Mutating a nanobody against an actinomycete MmcQ-like protein

The target was an MmcQ-like protein from Actinomycetota, possibly one domain of a longer chain, and the binder was a nanobody.

Target sequence: MTRDLLVQICLEQPEAIEDFPFGEHVSVFKVGGKMFALLPFGSDVVSVTVKCDPGKAESLRQKYSAVRASNFHKKHWNRVFLDGSIPLKEIQEWIEDSYDLVVDNLPKTLRSRLQQEIRDLGD

Starting nanobody: QVQLQESGGGLVEAGGSLRLSCLGSGLTFGFAALGWFRQAPGKEREFVASIITETGSTNYADSVKGRFTISRDNAKNTVYLQMSSLKPEDTAVYYCAGYTSSSRTVWGQGTQVTVSS

Co-folded model of the target and the binder:
Amino acid sequence: MTRDLLVQICLEQPEAIEDFPFGEHVSVFKVGGKMFALLPFGSDVVSVTVKCDPGKAESLRQKYSAVRASNFHKKHWNRVFLDGSIPLKEIQEWIEDSYDLVVDNLPKTLRSRLQQEIRDLGD
Amino acid sequence: QVQLQESGGGLVEAGGSLRLSCLGSGLTFGFAALGWFRQAPGKEREFVASIITETGSTNYADSVKGRFTISRDNAKNTVYLQMSSLKPEDTAVYYCAGYTSSSRTVWGQGTQVTVSS
């Protein structure tokens, strides 16, 4: 249930796709071929791993015990546990921020098109 | 630049054991998933085992379940394949693979495993 909501949030992002690297143990969500979210299967507590600017990433880890550095990329990625201590709306905002960060680093033509599409949807 | 280097292959008798290693360079924790694949002469490359970095969850091809174990040593940037109860059918070139945060699969050069009867 909670995992399904996170999947929906990820797939609602413009041109987001879901991939399953090396089998269905984890979902990765991509835009322009670049990952913006990672969602493991089968955990007792659902978690989502998202990209975040390093300063903010560290601040969030200090603020919330349910936010930890990712095991695969400690500087730019946070693993967020949905243990009830953080409102889903705030986690949704962090997924959207991760998507925007990834789009900001895409090649210029694709970046410009996606940024226009985001503005059109959010306005 | 991210690179993967396999080692530990060789000749082993049927029923024997062998441990493959895969060392990642240019990375600390850049792979979302790591795995082993193999290719026998005249056959397509096939999946053997995988491990997910965030959780440590593992997956195995049916043909190796109960005989092979994938594991990771994050401190050494190394993934292992412990192979036991080896069969001649396990003879192949074994490749390490990593799925990066840029959604690319990085492949090692391969290490030969030969299981004699």

The target's site combined strand residues, including Val26, Val28, Lys30, Met35, Thr49 and Arg79, with loops at Pro21 to His25 and Ser70 to Phe72. All three of the nanobody's binding loops, CDR1 to CDR3, reached this surface. Numbering is sequential along each chain rather than by an antibody scheme. Every structure and binding effect described here was computed, and none was measured. Each round mutated the best nanobody so far, called the parent, and was compared with it.

In the first round, Ser50 to Asn and Asn59 to Gly, both in CDR2, were predicted to weaken binding. Asn50 kept the serine's hydrogen bond to the backbone of target Phe22, but Gly59 gave up most of the packing on target His25. Binder Ser57 and Thr58 also lost their hydrogen bonds to that histidine, so a looser hold on it was the likely cost.

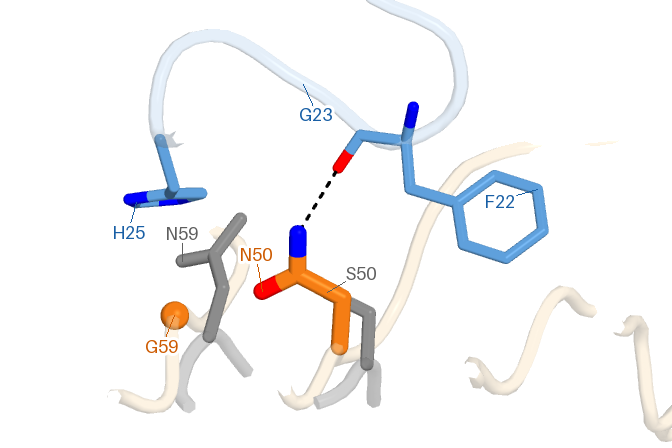
Ser50 to Asn and Asn59 to Gly near target Phe22 and His25, with old side chains gray, new ones orange and target residues blue. Throughout, dashed lines are the polar contacts of just the one model drawn; the description keeps to bonds found in a majority of the models.

Leu34 to Gly in CDR1, with Tyr99 to His in CDR3, gave a much lower predicted affinity. The tyrosine had hydrogen-bonded to target Asp19 and lain against Pro21, Phe22 and Val28, whereas the smaller histidine reached only Pro21 and Phe22. Position 34 hardly met the target, though glycine there may have destabilized the nanobody itself.

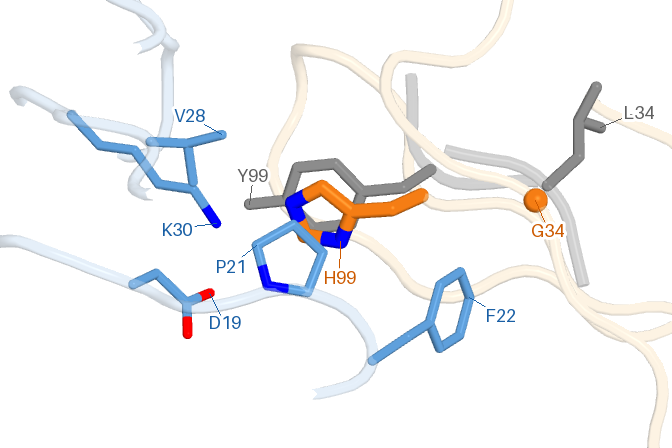
Tyr99 to His and Leu34 to Gly, with target Asp19, Pro21, Phe22 and Val28.

Gly30 to Val in CDR1 and Thr105 to Val in CDR3 left predicted binding about the same, and the parent was retained. Val30 traded a backbone hydrogen bond with target Phe72 for packing against it. Val105, shaped much like threonine, still rested on target Phe22.

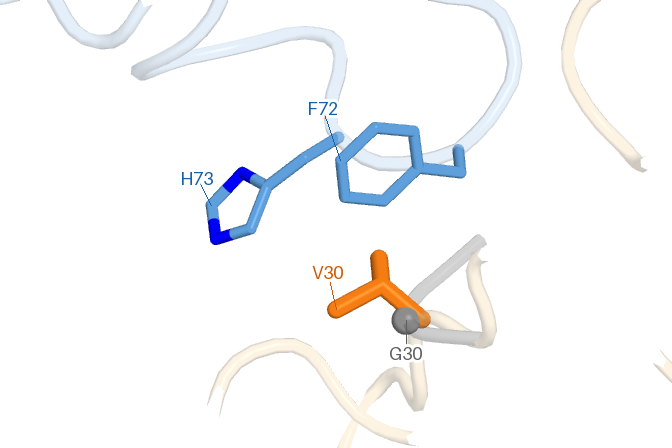
Gly30 to Val beside target Phe72 and His73.

The fourth round combined Ala32 to Phe, Thr55 to Ile and Ser101 to Tyr, one in each loop, and strongly underperformed in silico. All three gained packing: Phe32 on target Val26, Val28, Met35 and Leu38, Ile55 on Arg79, and Tyr101 on Met35, Phe72 and His73. However, the binder lost backbone hydrogen bonds to target Met35 and Phe72, and its Glu54 lost a bond to target Thr49. The added bulk may have pushed these polar partners apart.

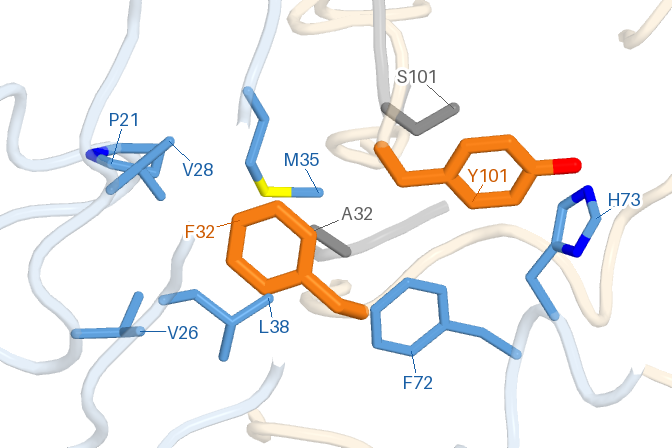
Ser101 to Tyr and Ala32 to Phe among target Val26, Val28, Met35, Leu38 and Phe72.

Ser50 to Glu with Ser57 to Asn made no appreciable difference to predicted affinity and was not kept. Glu50 bonded to the backbone of target Gly23 instead of Phe22, while Asn57 let go of target His25. Elsewhere, binder Glu54 gained a backbone partner in target Phe72 as binder Gly30 lost its bond there, so gains and losses may have cancelled.

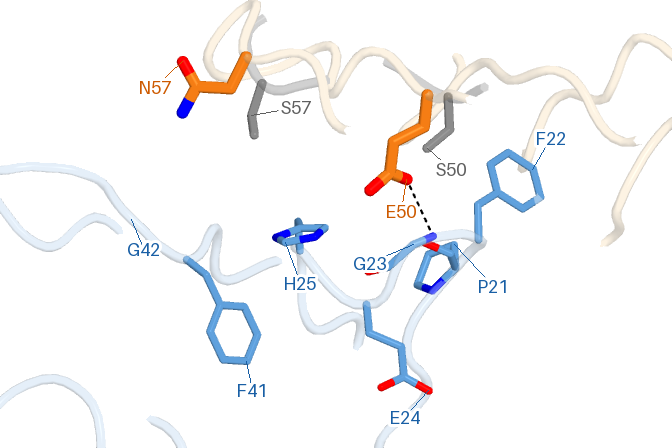
Ser50 to Glu and Ser57 to Asn near target Phe22, Gly23 and His25.

With Ser50 to Val and Glu54 to Leu, the nanobody was predicted to bind far worse. It could not be placed reliably on the target, so its contacts were unknown. In the parent, Glu54 of CDR2 had hydrogen-bonded to target Thr49, Ser70, Asn71 and Arg79, partly through its backbone. Neither new side chain could form hydrogen bonds, a plausible reason for the loss.

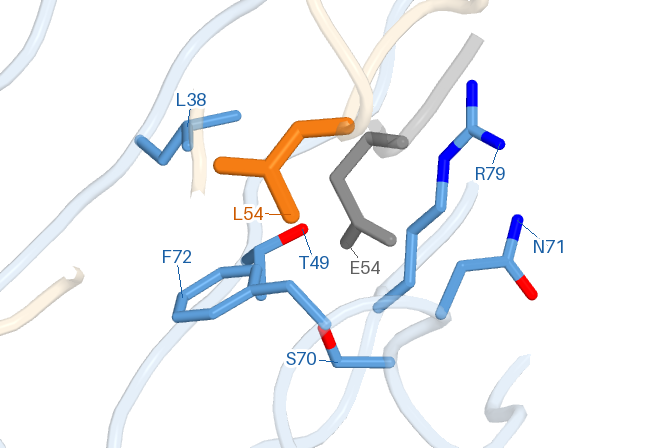
Glu54 to Leu, laid onto the parent's pose, with target Thr49, Ser70, Asn71 and Arg79.

Round seven, Ser102 to Asp and Ser103 to Gly in CDR3, was expected to help, and this variant became the parent. Asp102 settled against target Lys34, which the serine had only grazed. Gly103 gave up packing on target Lys30 and a hydrogen bond to the backbone of Gly33. A negative charge near the lysines, or glycine's freedom to turn, might have outweighed those losses.

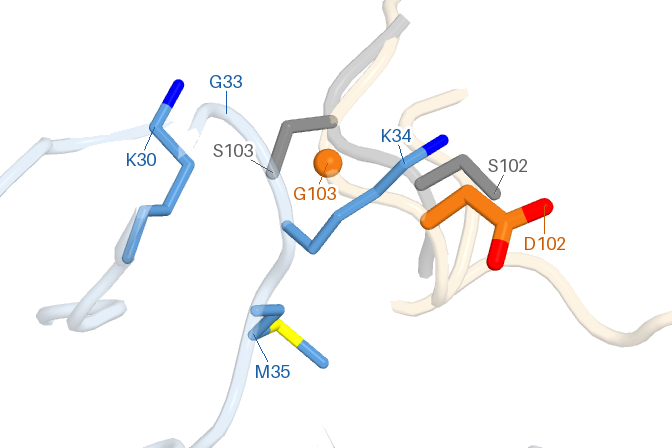
Ser102 to Asp and Ser103 to Gly beside target Lys30, Gly33 and Lys34.

Ala33 to Ile in CDR1 and Ser101 to Thr raised predicted affinity, and both were carried forward. Ile33 extended the alanine's contact with target Phe22 to Pro21 and Val26. In this parent Ser101 had rested on target Phe72, whereas Thr101 packed on Met35, Phe72 and Trp77 and formed a backbone hydrogen bond with Met35. Modest branched side chains seemed to suit these hydrophobic patches, even though binder Tyr99 lost its bond to target Asp19.

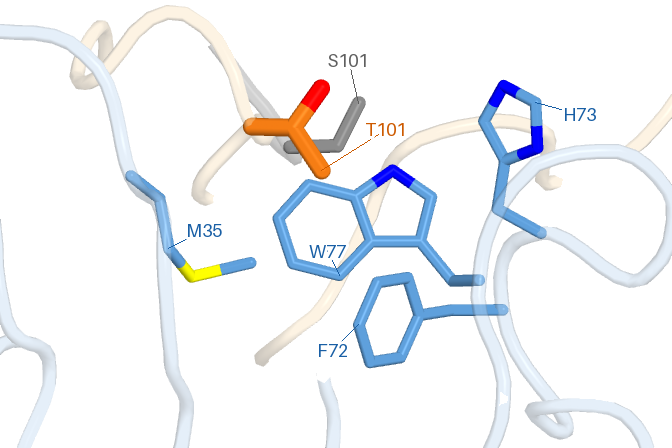
Ser101 to Thr among target Met35, Phe72 and Trp77.

Thr58 to Trp with Tyr99 to Asp was predicted to bind much more weakly. Position 58 made no lasting target contact in either form. Tyr99, by then hydrogen-bonded to target Lys30, had covered Pro21, Phe22 and Val28, and the short, charged aspartate merely brushed the first two. Neighboring binder residues lost packing too, suggesting that the ring had supported a wider hydrophobic cluster.

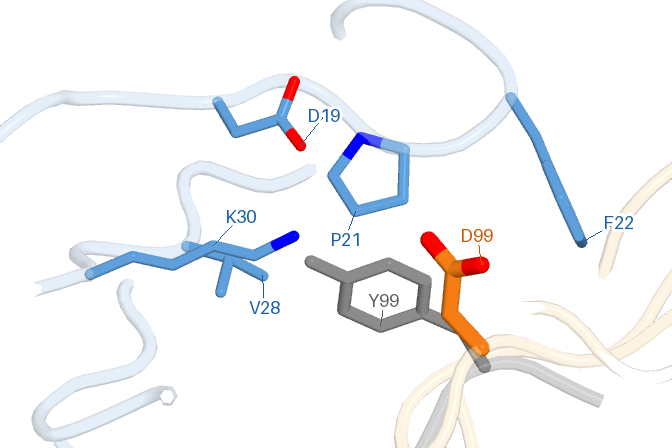
Tyr99 to Asp near target Pro21, Phe22, Val28 and Lys30.

The tenth round introduced Thr28 to Ile, Ala32 to Pro and Ser57 to Gly, which together outperformed the parent in silico and replaced it. Pro32 added target Met35 to the alanine's contact with Phe72 and may have stiffened CDR1, although binder Gly30 lost its backbone bond to that phenylalanine. Ile28 stayed clear of the target and Gly57 only skimmed target His25. Proline offered the most visible explanation, but it was not tested alone.

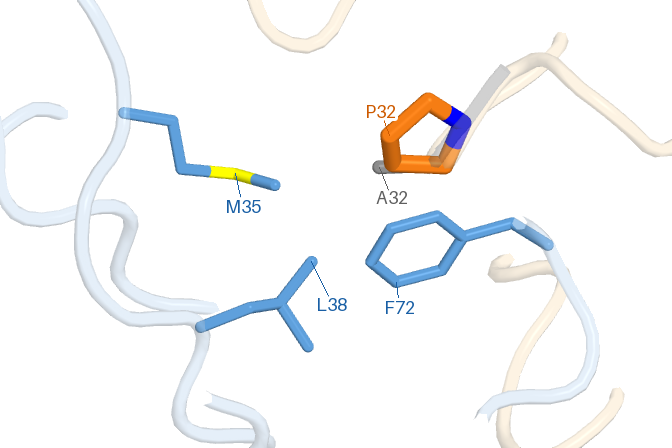
Ala32 to Pro beside target Met35, Leu38 and Phe72.

Tyr99 to Glu, Thr101 to Ala and Gly103 to Arg lowered predicted affinity sharply. Glu99 formed a salt bridge with target Lys30, but it also sat near the like charge of Asp19 and no longer covered Phe22 or Val28. Ala101 kept the backbone bond to target Met35 while losing Phe72 and Trp77, and Arg103 found no stable partner. The salt bridge apparently could not repay so much lost packing.

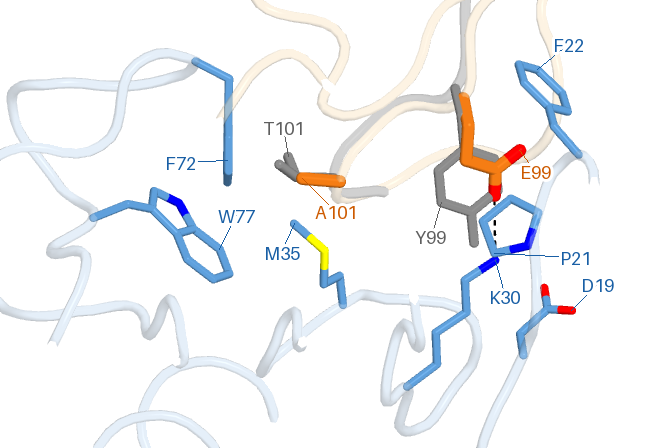
Tyr99 to Glu and Thr101 to Ala, with target Asp19, Lys30, Met35, Phe72 and Trp77.

Leu34 to Phe, Thr58 to Ile and Thr101 to Ser were together expected to hurt. Positions 34 and 58 had little contact with the target before or after. Ser101 preserved the backbone bond to target Met35 but shed the packing on Met35, Phe72 and Trp77, which suggested that threonine's methyl group had been useful.

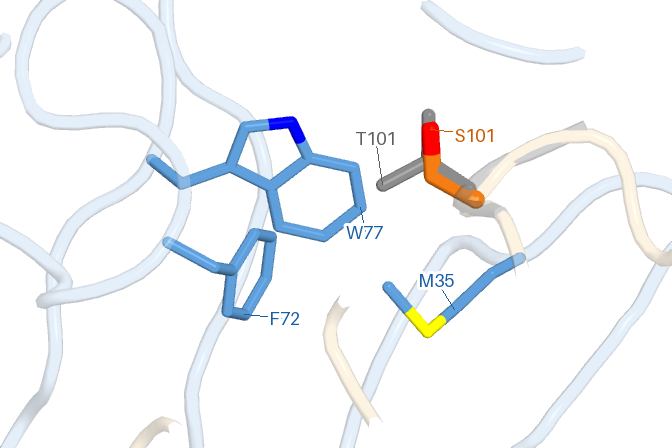
Thr101 to Ser beside target Met35, Phe72 and Trp77.

Ile52 to Leu in CDR2 and Thr101 to Ile were essentially neutral in silico, so the parent stood. Leu52 lay on target His25 and Val26, as isoleucine had. Ile101 retained the threonine's contacts and added target His73, implying that a branched shape mattered more there than a hydroxyl.

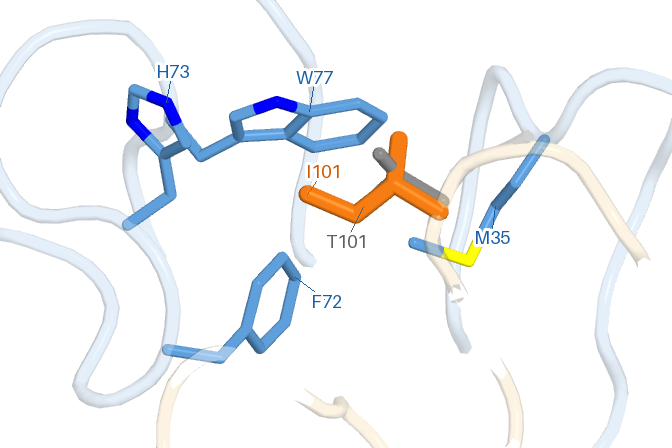
Thr101 to Ile among target Met35, Phe72, His73 and Trp77.

In round fourteen, Ile52 to Thr and Glu54 to Ile gave a nanobody predicted to bind worse. The smaller Thr52 largely withdrew from target His25 and Val26. Ile54 packed on target Leu38, Phe72 and Arg79 and kept its backbone bond to Arg79, but lost the bonds to Thr49, Ser70 and Asn71. Either loss could have contributed.

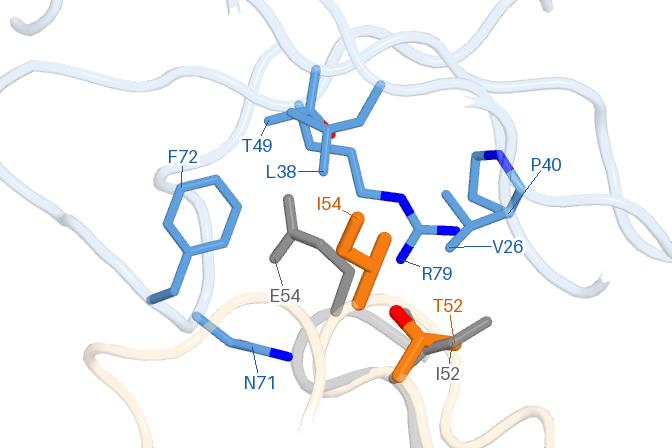
Glu54 to Ile and Ile52 to Thr, with target Val26, Thr49, Asn71, Phe72 and Arg79.

Ile51 to Arg, Thr53 to Ile and Glu54 to Arg caused a large fall in predicted affinity, and no trustworthy arrangement of the complex emerged. Ile51 had made no regular target contact, while Thr53 had leaned on target Asn71 and Phe72. Arg54 would have brought positive charge near target Arg79, although disruption of CDR2 itself was also possible.

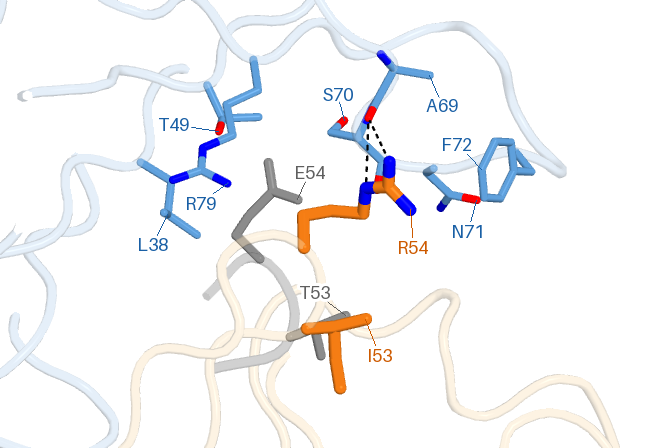
Glu54 to Arg and Thr53 to Ile near target Thr49, Ser70, Asn71, Phe72 and Arg79.

Gly30 to Arg with Thr101 to Tyr was expected to hurt considerably. Arg30, like glycine, scarcely reached target Phe72. Tyr101 kept the backbone bond to target Met35 but packed on His73 instead of Met35, Phe72 and Trp77, as though its ring were too large for the space threonine had filled.

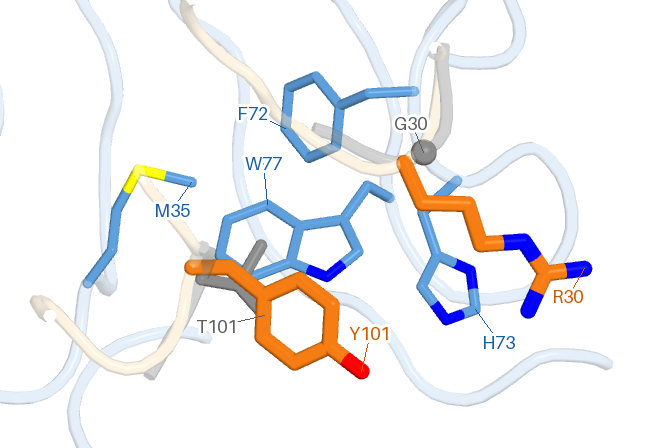
Thr101 to Tyr and Gly30 to Arg, with target Met35, Phe72, His73 and Trp77.

Ser50 to Leu and Glu54 to Tyr underperformed the parent in silico by a wide margin. Leu50 touched target Phe22 and His25 but lost the serine's hydrogen bonds to both. Tyr54 packed broadly, on target Leu38, Thr49, Ser70, Phe72 and Arg79, yet made none of the glutamate's bonds, and binder Thr53 came away from target Asn71 and Phe72. Packing seemed a poor substitute for polar pairing here.

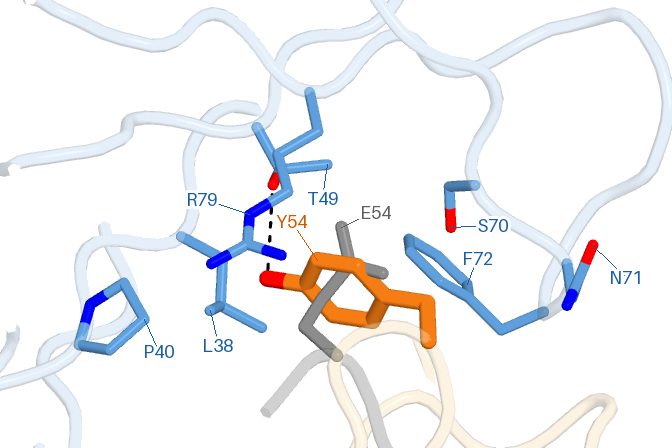
Glu54 to Tyr among target Leu38, Thr49, Ser70, Phe72 and Arg79.

The best design was therefore that of round ten, which carried Ile28, Pro32, Ile33, Gly57, Thr101, Asp102 and Gly103. It was predicted to bind far more tightly than the starting nanobody, and its interface was modelled with confidence.

Final nanobody: QVQLQESGGGLVEAGGSLRLSCLGSGLIFGFPILGWFRQAPGKEREFVASIITETGGTNYADSVKGRFTISRDNAKNTVYLQMSSLKPEDTAVYYCAGYTTDGRTVWGQGTQVTVSS

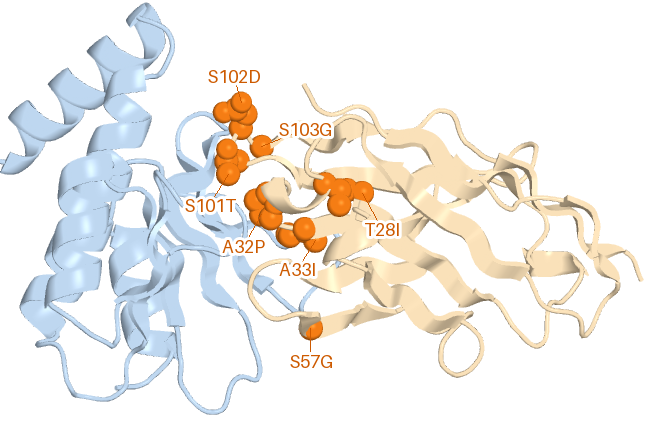
The final complex, with the target pale blue, the binder pale orange and side chains that differ from the start as orange spheres.

The predictions favored a binder that enclosed target Phe22 and its neighbors, using Ile33, framework Phe37 and Phe47, Ala97, Thr105 and the large ring of Tyr99. They also favored Glu54 for the polar cluster of target Thr49, Ser70, Asn71 and Arg79. Every variant that replaced binder Tyr99 or Glu54 had lower predicted affinity, though each carried other mutations. Around target Met35 and Phe72, compact side chains were preferred: proline at binder position 32, and threonine or isoleucine at 101. Near target His25, the preference was for isoleucine or leucine at binder position 52, with hydrogen-bonding side chains at 50 and 59. Asp102 and Gly103 were favored as a pair beside the target's lysines. The changes to avoid, on these predictions, were smaller or acidic residues at binder position 99, hydrophobic or positive ones at 54, and either an aromatic ring or a very small side chain at 101.